User: The target is the bacterial anti-sigma F factor antagonist, and the binder is an antibody Fv. What site does it face?

Target sequence: MLHYEIQGDSLIIYIKDELDHHAVTYLRETSDRLIEAGNVKNIVFDFKDVSFMDSSGIGLIMGRYKKVMFIGGKAAVTNVGNAVDRIFKISGLYKIIEKYDTIQEALYENRI

Starting Fv: VH: DVQLQESGPGLVKPSQSLSLTCSVTGYSSTRNVMENWIRQFPGNKLEWMGYILKNDFIVYNPSLKNRVSITRDTSKNQFFLKLNSVTAEDTARYYCTRIERGKAYWGQGTLVTVSA VL: DIVMTQSQKFMSTSVGDRVSITCKASQNVGGDVAWYQQKPGQSPKLLIYSASRRQTGVPDRFTGSGSGTDFTLTINNMKSEDLADYFCQQDEEEPYTFGAGTKLELK

Expert: The site is mostly helical. The heavy chain covers a largely nonpolar patch of target M62, Y65, M69, F70 and I96, while the light chain meets a charged area including target R28, D32, E36, K66 and K67. Numbering is sequential along each chain, not by an antibody scheme. All structures and outcomes here come from computation, not measurement.

User: What does heavy L53->T/light R53->K do?

Expert: It is predicted to weaken binding. Heavy L53, in CDR-H2, rests against target Y65 and I96, which the smaller threonine hardly reaches. Light R53, in CDR-L2, hydrogen-bonds to the backbone of target E36, while lysine finds no stable partner. Heavy N32 also loses two hydrogen bonds. Either mutation could be responsible, and the starting design remains the current lead.

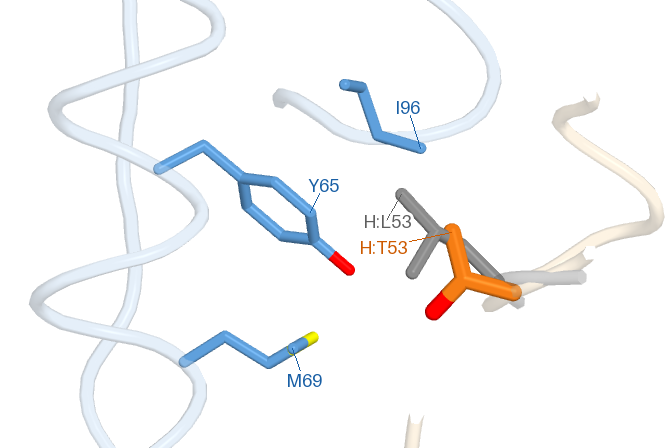
Heavy L53->T near target Y65, M69 and I96, with the old side chain gray, the new one orange and target residues blue. Dashes in these pictures mark polar contacts in a single prediction; a bond that most other predictions lack is treated as absent in the text.

User: And heavy F57->A/light D32->G?

Expert: This mutant is predicted to bind far worse. Heavy F57, in CDR-H2, lies among target M62, G92, K95 and I96, and light D32, in CDR-L1, forms a salt bridge with target K67. Trimming both plausibly removes that support, but there is no reliable pose to confirm it.

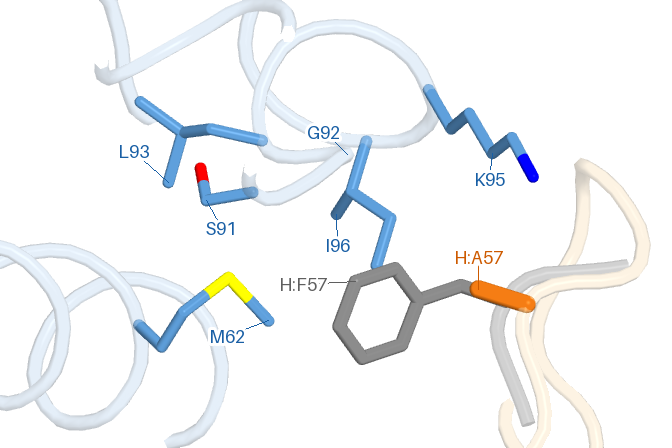
Heavy F57->A with target M62, G92, K95 and I96.

User: How about heavy K54->F/light S50->K?

Expert: A large predicted loss. Heavy K54, in CDR-H2, lies against target Y65 and I96, while light S50, in CDR-L2, only grazes target E36 and K67. A lysine near K67 might be repelled, though the model cannot place this mutant with confidence.

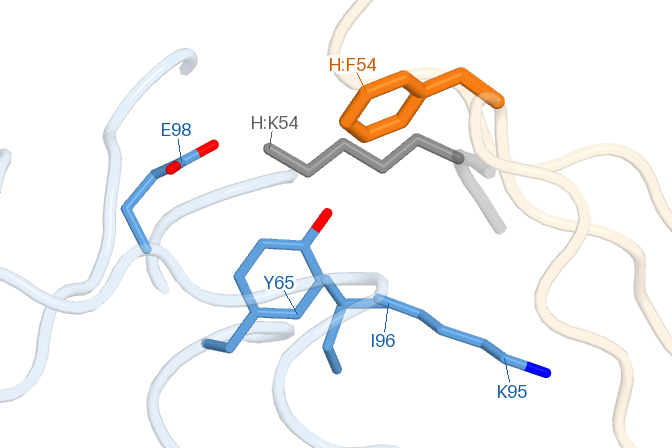
Heavy K54->F with target Y65, K95, I96 and E98.

User: What happens with heavy N32->F/heavy F57->L?

Expert: By the model, it is much less likely to bind. Heavy N32, in CDR-H1, hydrogen-bonds to target Y65 and the backbone of G73. A phenylalanine side chain can do neither, and leucine may fill the space of heavy F57 poorly. Both are inferences, since the new pose is uncertain.

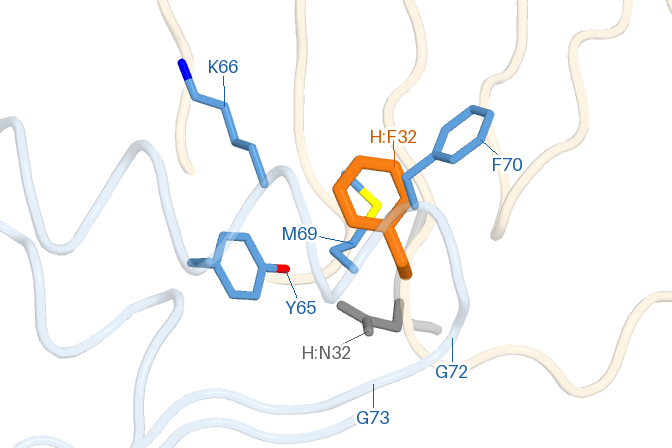
Heavy N32->F, laid onto the earlier design's pose, with target Y65, M69 and G73.

User: What about heavy M34->W/heavy K54->T?

Expert: Binding is predicted to weaken sharply. In CDR-H1, tryptophan keeps the methionine's contacts with target K66 and M69 and adds F70. However, threonine largely loses touch with target Y65 and I96, and the hydrogen bonds from heavy N32 disappear. The extra bulk may come at its neighbors' expense.

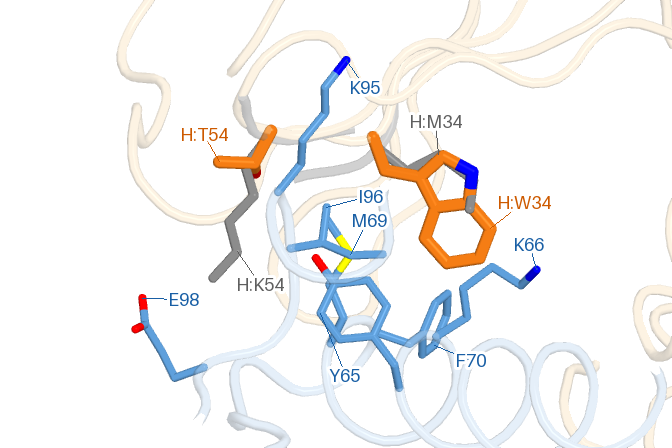
Heavy M34->W/heavy K54->T with target Y65, K66, M69, F70 and I96.

User: And heavy M34->F/heavy N55->D?

Expert: It is predicted to bind much worse, with no dependable pose. Heavy N55, in CDR-H2, hydrogen-bonds to the backbone of target K95. If it is the donor, aspartate cannot replace it. A rigid ring may also fit against target K66 and M69 less well than flexible methionine.

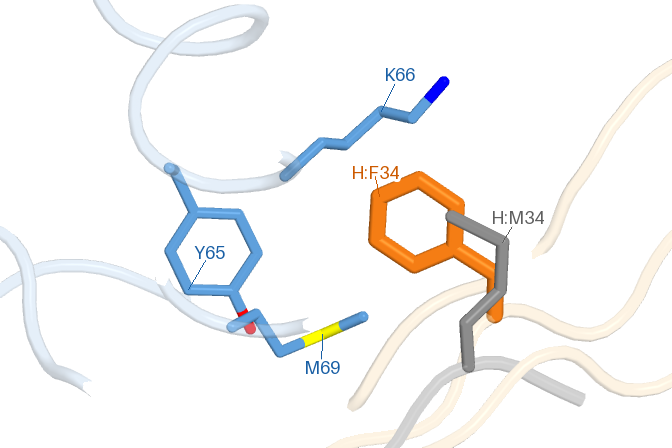
Heavy M34->F with target Y65, K66 and M69.

User: How does heavy F57->T/light R53->D fare?

Expert: The predicted loss is large. Of the phenylalanine's partners, threonine keeps only target M62. Aspartate loses the arginine's hold on target E36, perhaps because both are acidic. The binder shifts, bringing heavy R31 to target Y65, Y94 and K95 but breaking hydrogen bonds from heavy N32 and N55.

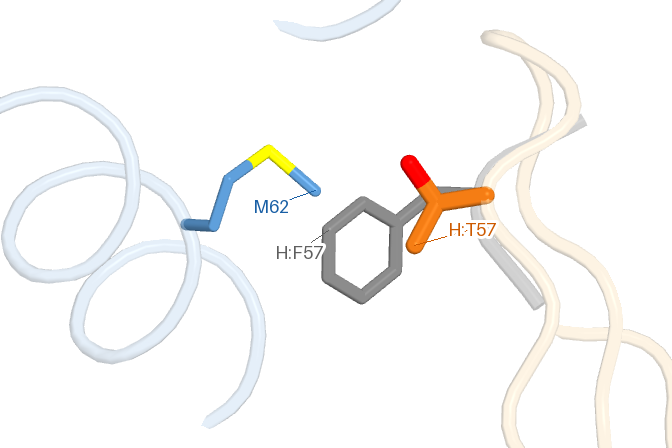
Heavy F57->T near target M62, with the old binder laid onto the new pose.

User: What of heavy K54->Y/light R53->Y?

Expert: This pair is predicted to bind worse. The heavy-chain tyrosine meets target M69 in place of Y65 and I96. The light-chain tyrosine still leans on target E36 but lacks the backbone hydrogen bond. The pose moves, and although heavy N55 gains a hydrogen bond to target Y65, heavy N32 loses both of its own.

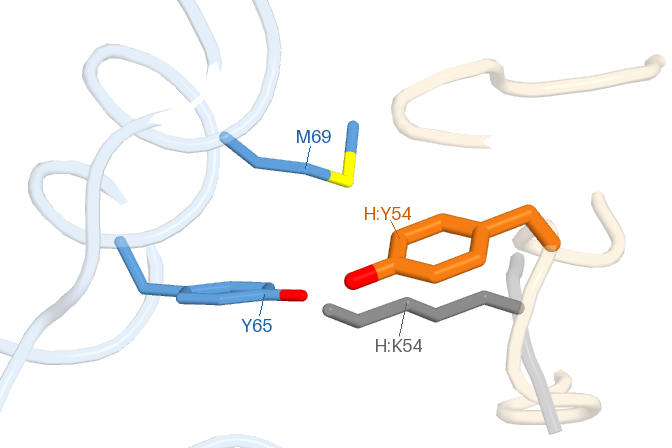
Heavy K54->Y near target Y65 and M69, with the old binder laid onto the new pose.

User: And heavy F57->N/light Y49->F?

Expert: The model makes it far less likely to bind and gives no trustworthy pose. Light Y49, a framework residue against target F70, loses only its hydroxyl, so the polar replacement for heavy F57 is the likelier cause. Every replacement of that ring has come with a large predicted loss, though always alongside another mutation.

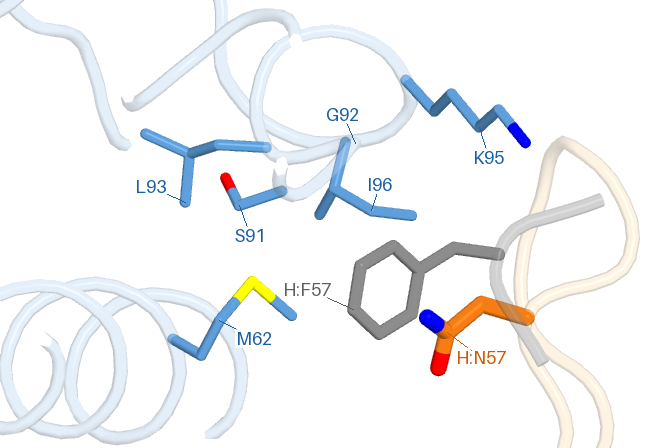
Heavy F57->N with target M62, G92, K95 and I96.

User: What does light G31->Y/light S50->N do?

Expert: Predicted binding is about the same, so neither mutation is kept. The CDR-L1 tyrosine merely brushes target D32, as glycine did target E36. Asparagine gains a hydrogen bond to target K67, and light R53 a salt bridge to target E36. The contacts do not explain why these additions bring no benefit.

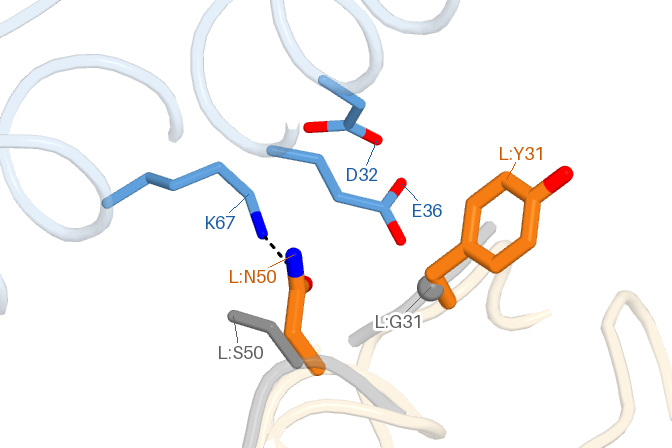
Light G31->Y/light S50->N with target D32, E36 and K67.

User: How about heavy L53->P/light S50->I?

Expert: It is predicted to weaken binding greatly. Proline removes the leucine that meets target Y65 and I96 and may distort CDR-H2, while isoleucine puts a nonpolar group near charged target E36 and K67. The pose is too uncertain to check either idea.

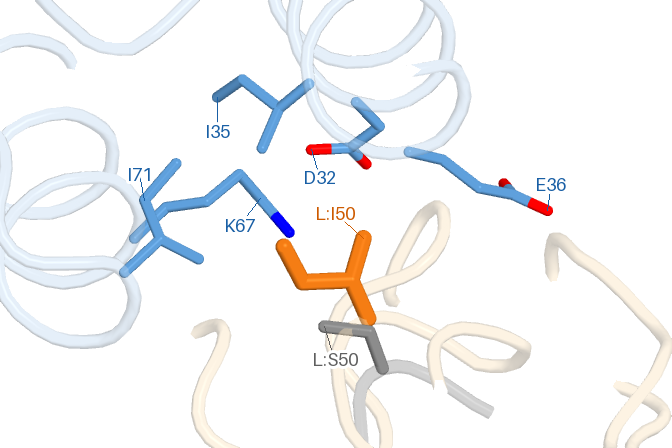
Light S50->I with target I35, E36, K67 and I71.

User: And heavy K54->R/heavy G102->E?

Expert: Predicted binding is essentially unchanged, leaving the starting design as the current lead. Arginine gives up target Y65 but stays against I96, bonds to its backbone and pairs with E98. In CDR-H3, glutamate keeps the glycine's backbone hydrogen bond to target F70 and adds contact with F70 and I71. Preserving the positive charge and the backbone bond may explain the tolerance.

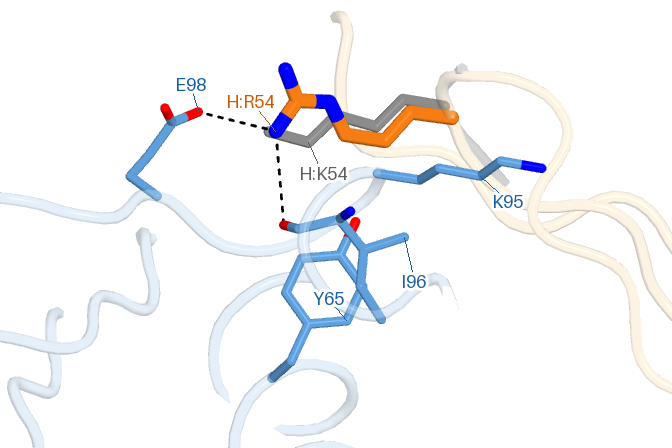
Heavy K54->R with target Y65, K95, I96 and E98.

User: What happens with light D32->Q/light E93->F?

Expert: This mutant is predicted to strengthen binding and becomes the current lead. Light D32 pairs with target K67 but sits close to acidic target D32 and E36. Neutral glutamine holds K67 by a hydrogen bond without that repulsion. In CDR-L3, phenylalanine lies against target R28, where glutamate had no lasting contact. Light S50 also bonds to target K67, and light E92 pairs with target R64. Shedding negative charge plausibly helps, but neither mutation is tested alone.

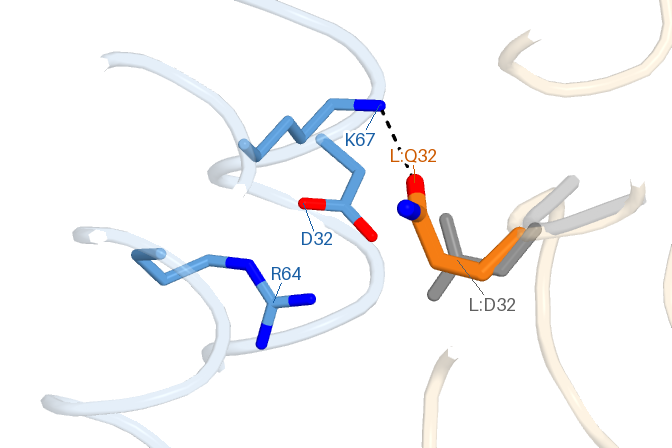
Light D32->Q with target D32, R64 and K67.

User: From that lead, what does heavy V33->T/heavy K103->R do?

Expert: It makes no appreciable difference to predicted binding and is not carried forward. Neither original residue has a steady target contact. Threonine, in CDR-H1, just grazes target M69, and arginine, in CDR-H3, still has no partner.

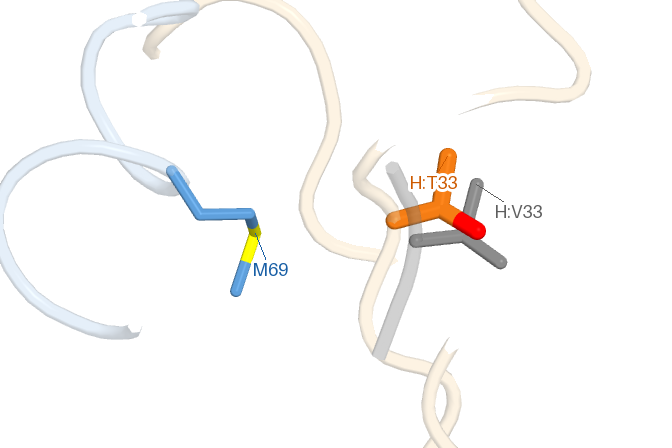
Heavy V33->T with target M69.

User: And heavy L53->V/light Y49->G?

Expert: A steep predicted loss. Valine scarcely reaches target I96, where leucine rests, and glycine removes the ring that meets target F70. Light R53 also loses its bond to the backbone of target E36. Both side chains appear too short to maintain the nonpolar packing.

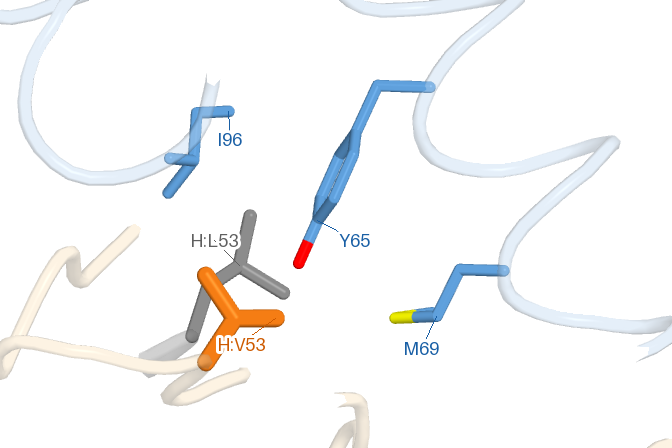
Heavy L53->V with target Y65, M69 and I96.

User: What about heavy N32->K/heavy G102->A?

Expert: It is far less likely to bind, by the model. Lysine lies along target M69, G73 and K74 but loses the asparagine's hydrogen bond to Y65, and heavy K54 leaves that tyrosine too. Alanine keeps the backbone bond to target F70 and adds packing, so suspicion falls more on the lysine.

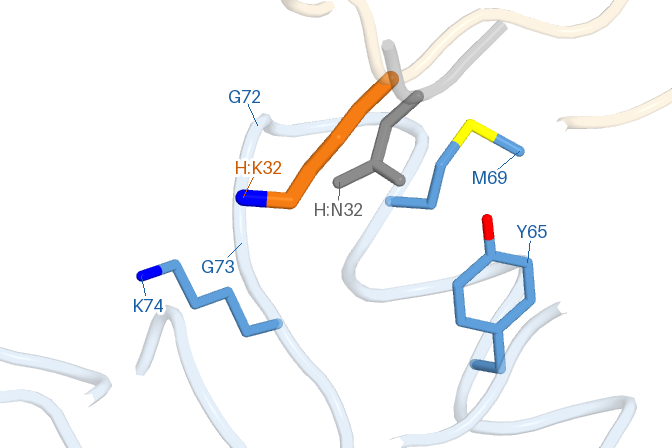
Heavy N32->K with target Y65, M69, G73 and K74.

User: How does heavy K103->R/light Y96->L fare?

Expert: It is predicted to bind better and becomes the current lead. Arginine only skims target F70, where lysine had no stable contact, and leucine, in CDR-L3, gives up the tyrosine's hydrogen bond to target K66. Elsewhere, the backbone of light D91 bonds to target K66 and light N28 to target E29, while heavy K54 leaves target Y65. The mutated residues' own contacts do not explain the gain. Since heavy K103->R also appears in a neutral mutant, leucine may be letting the light loops settle differently, but that is unproven.

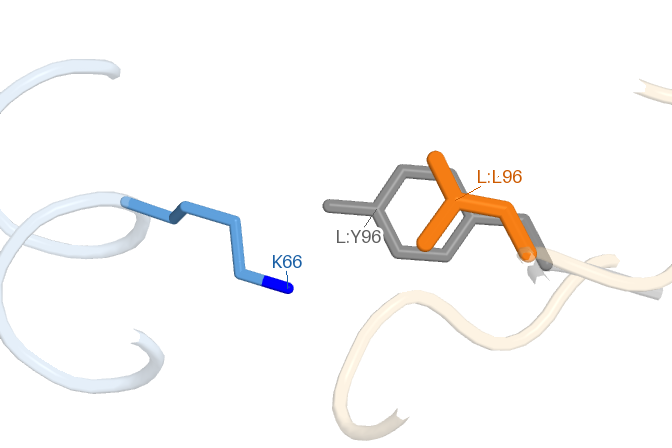
Light Y96->L with target K66.

User: Which design is best overall?

Expert: The current lead, carrying heavy K103->R/light D32->Q/light E93->F/light Y96->L. It is predicted to bind far better than the start, and its modelled interface is confident.

Final Fv: VH: DVQLQESGPGLVKPSQSLSLTCSVTGYSSTRNVMENWIRQFPGNKLEWMGYILKNDFIVYNPSLKNRVSITRDTSKNQFFLKLNSVTAEDTARYYCTRIERGRAYWGQGTLVTVSA VL: DIVMTQSQKFMSTSVGDRVSITCKASQNVGGQVAWYQQKPGQSPKLLIYSASRRQTGVPDRFTGSGSGTDFTLTINNMKSEDLADYFCQQDEFEPLTFGAGTKLELK

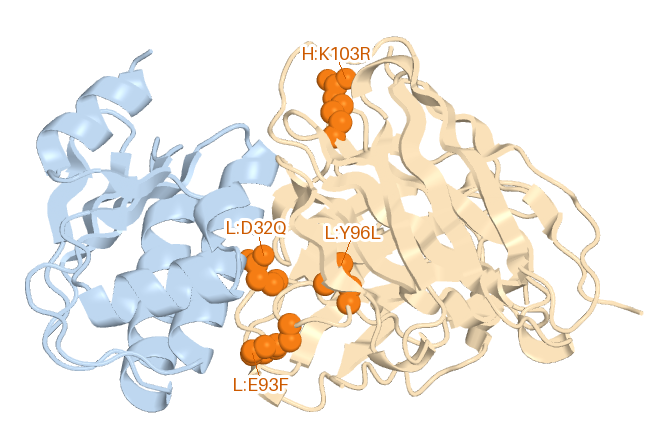
The whole final complex, with the target pale blue, the binder pale orange and side chains that differ from the start as orange spheres.

User: What does this target want from a binder?

Expert: The predictions favor keeping its nonpolar patch covered: an aromatic ring at heavy 57 against target M62 and I96, leucine at heavy 53 against target Y65 and I96, methionine at heavy 34 against target K66 and M69, and heavy I99 and light Y49 around target F70. They also favor preserving the hydrogen bonds from heavy N32, heavy N55, light R53 and the backbone of heavy 102, with lysine or arginine at heavy 54 near target E98.

On the charged side, they favor a neutral polar residue at light 32 for target K67, while acidic light E92 and E94 pair with target R28, R64 and K66. Phenylalanine at light 93, leucine at light 96 and arginine at heavy 103 accompany predicted gains, though none is a firm contact in the final interface.

Because the mutations come in pairs, these single-position preferences are inferences. Taken together, the predictions argue against shrinking heavy L53 or F57, replacing heavy N32, putting aromatic rings at heavy 34 or 54, and placing acidic side chains at light 32 or 53, near target E36.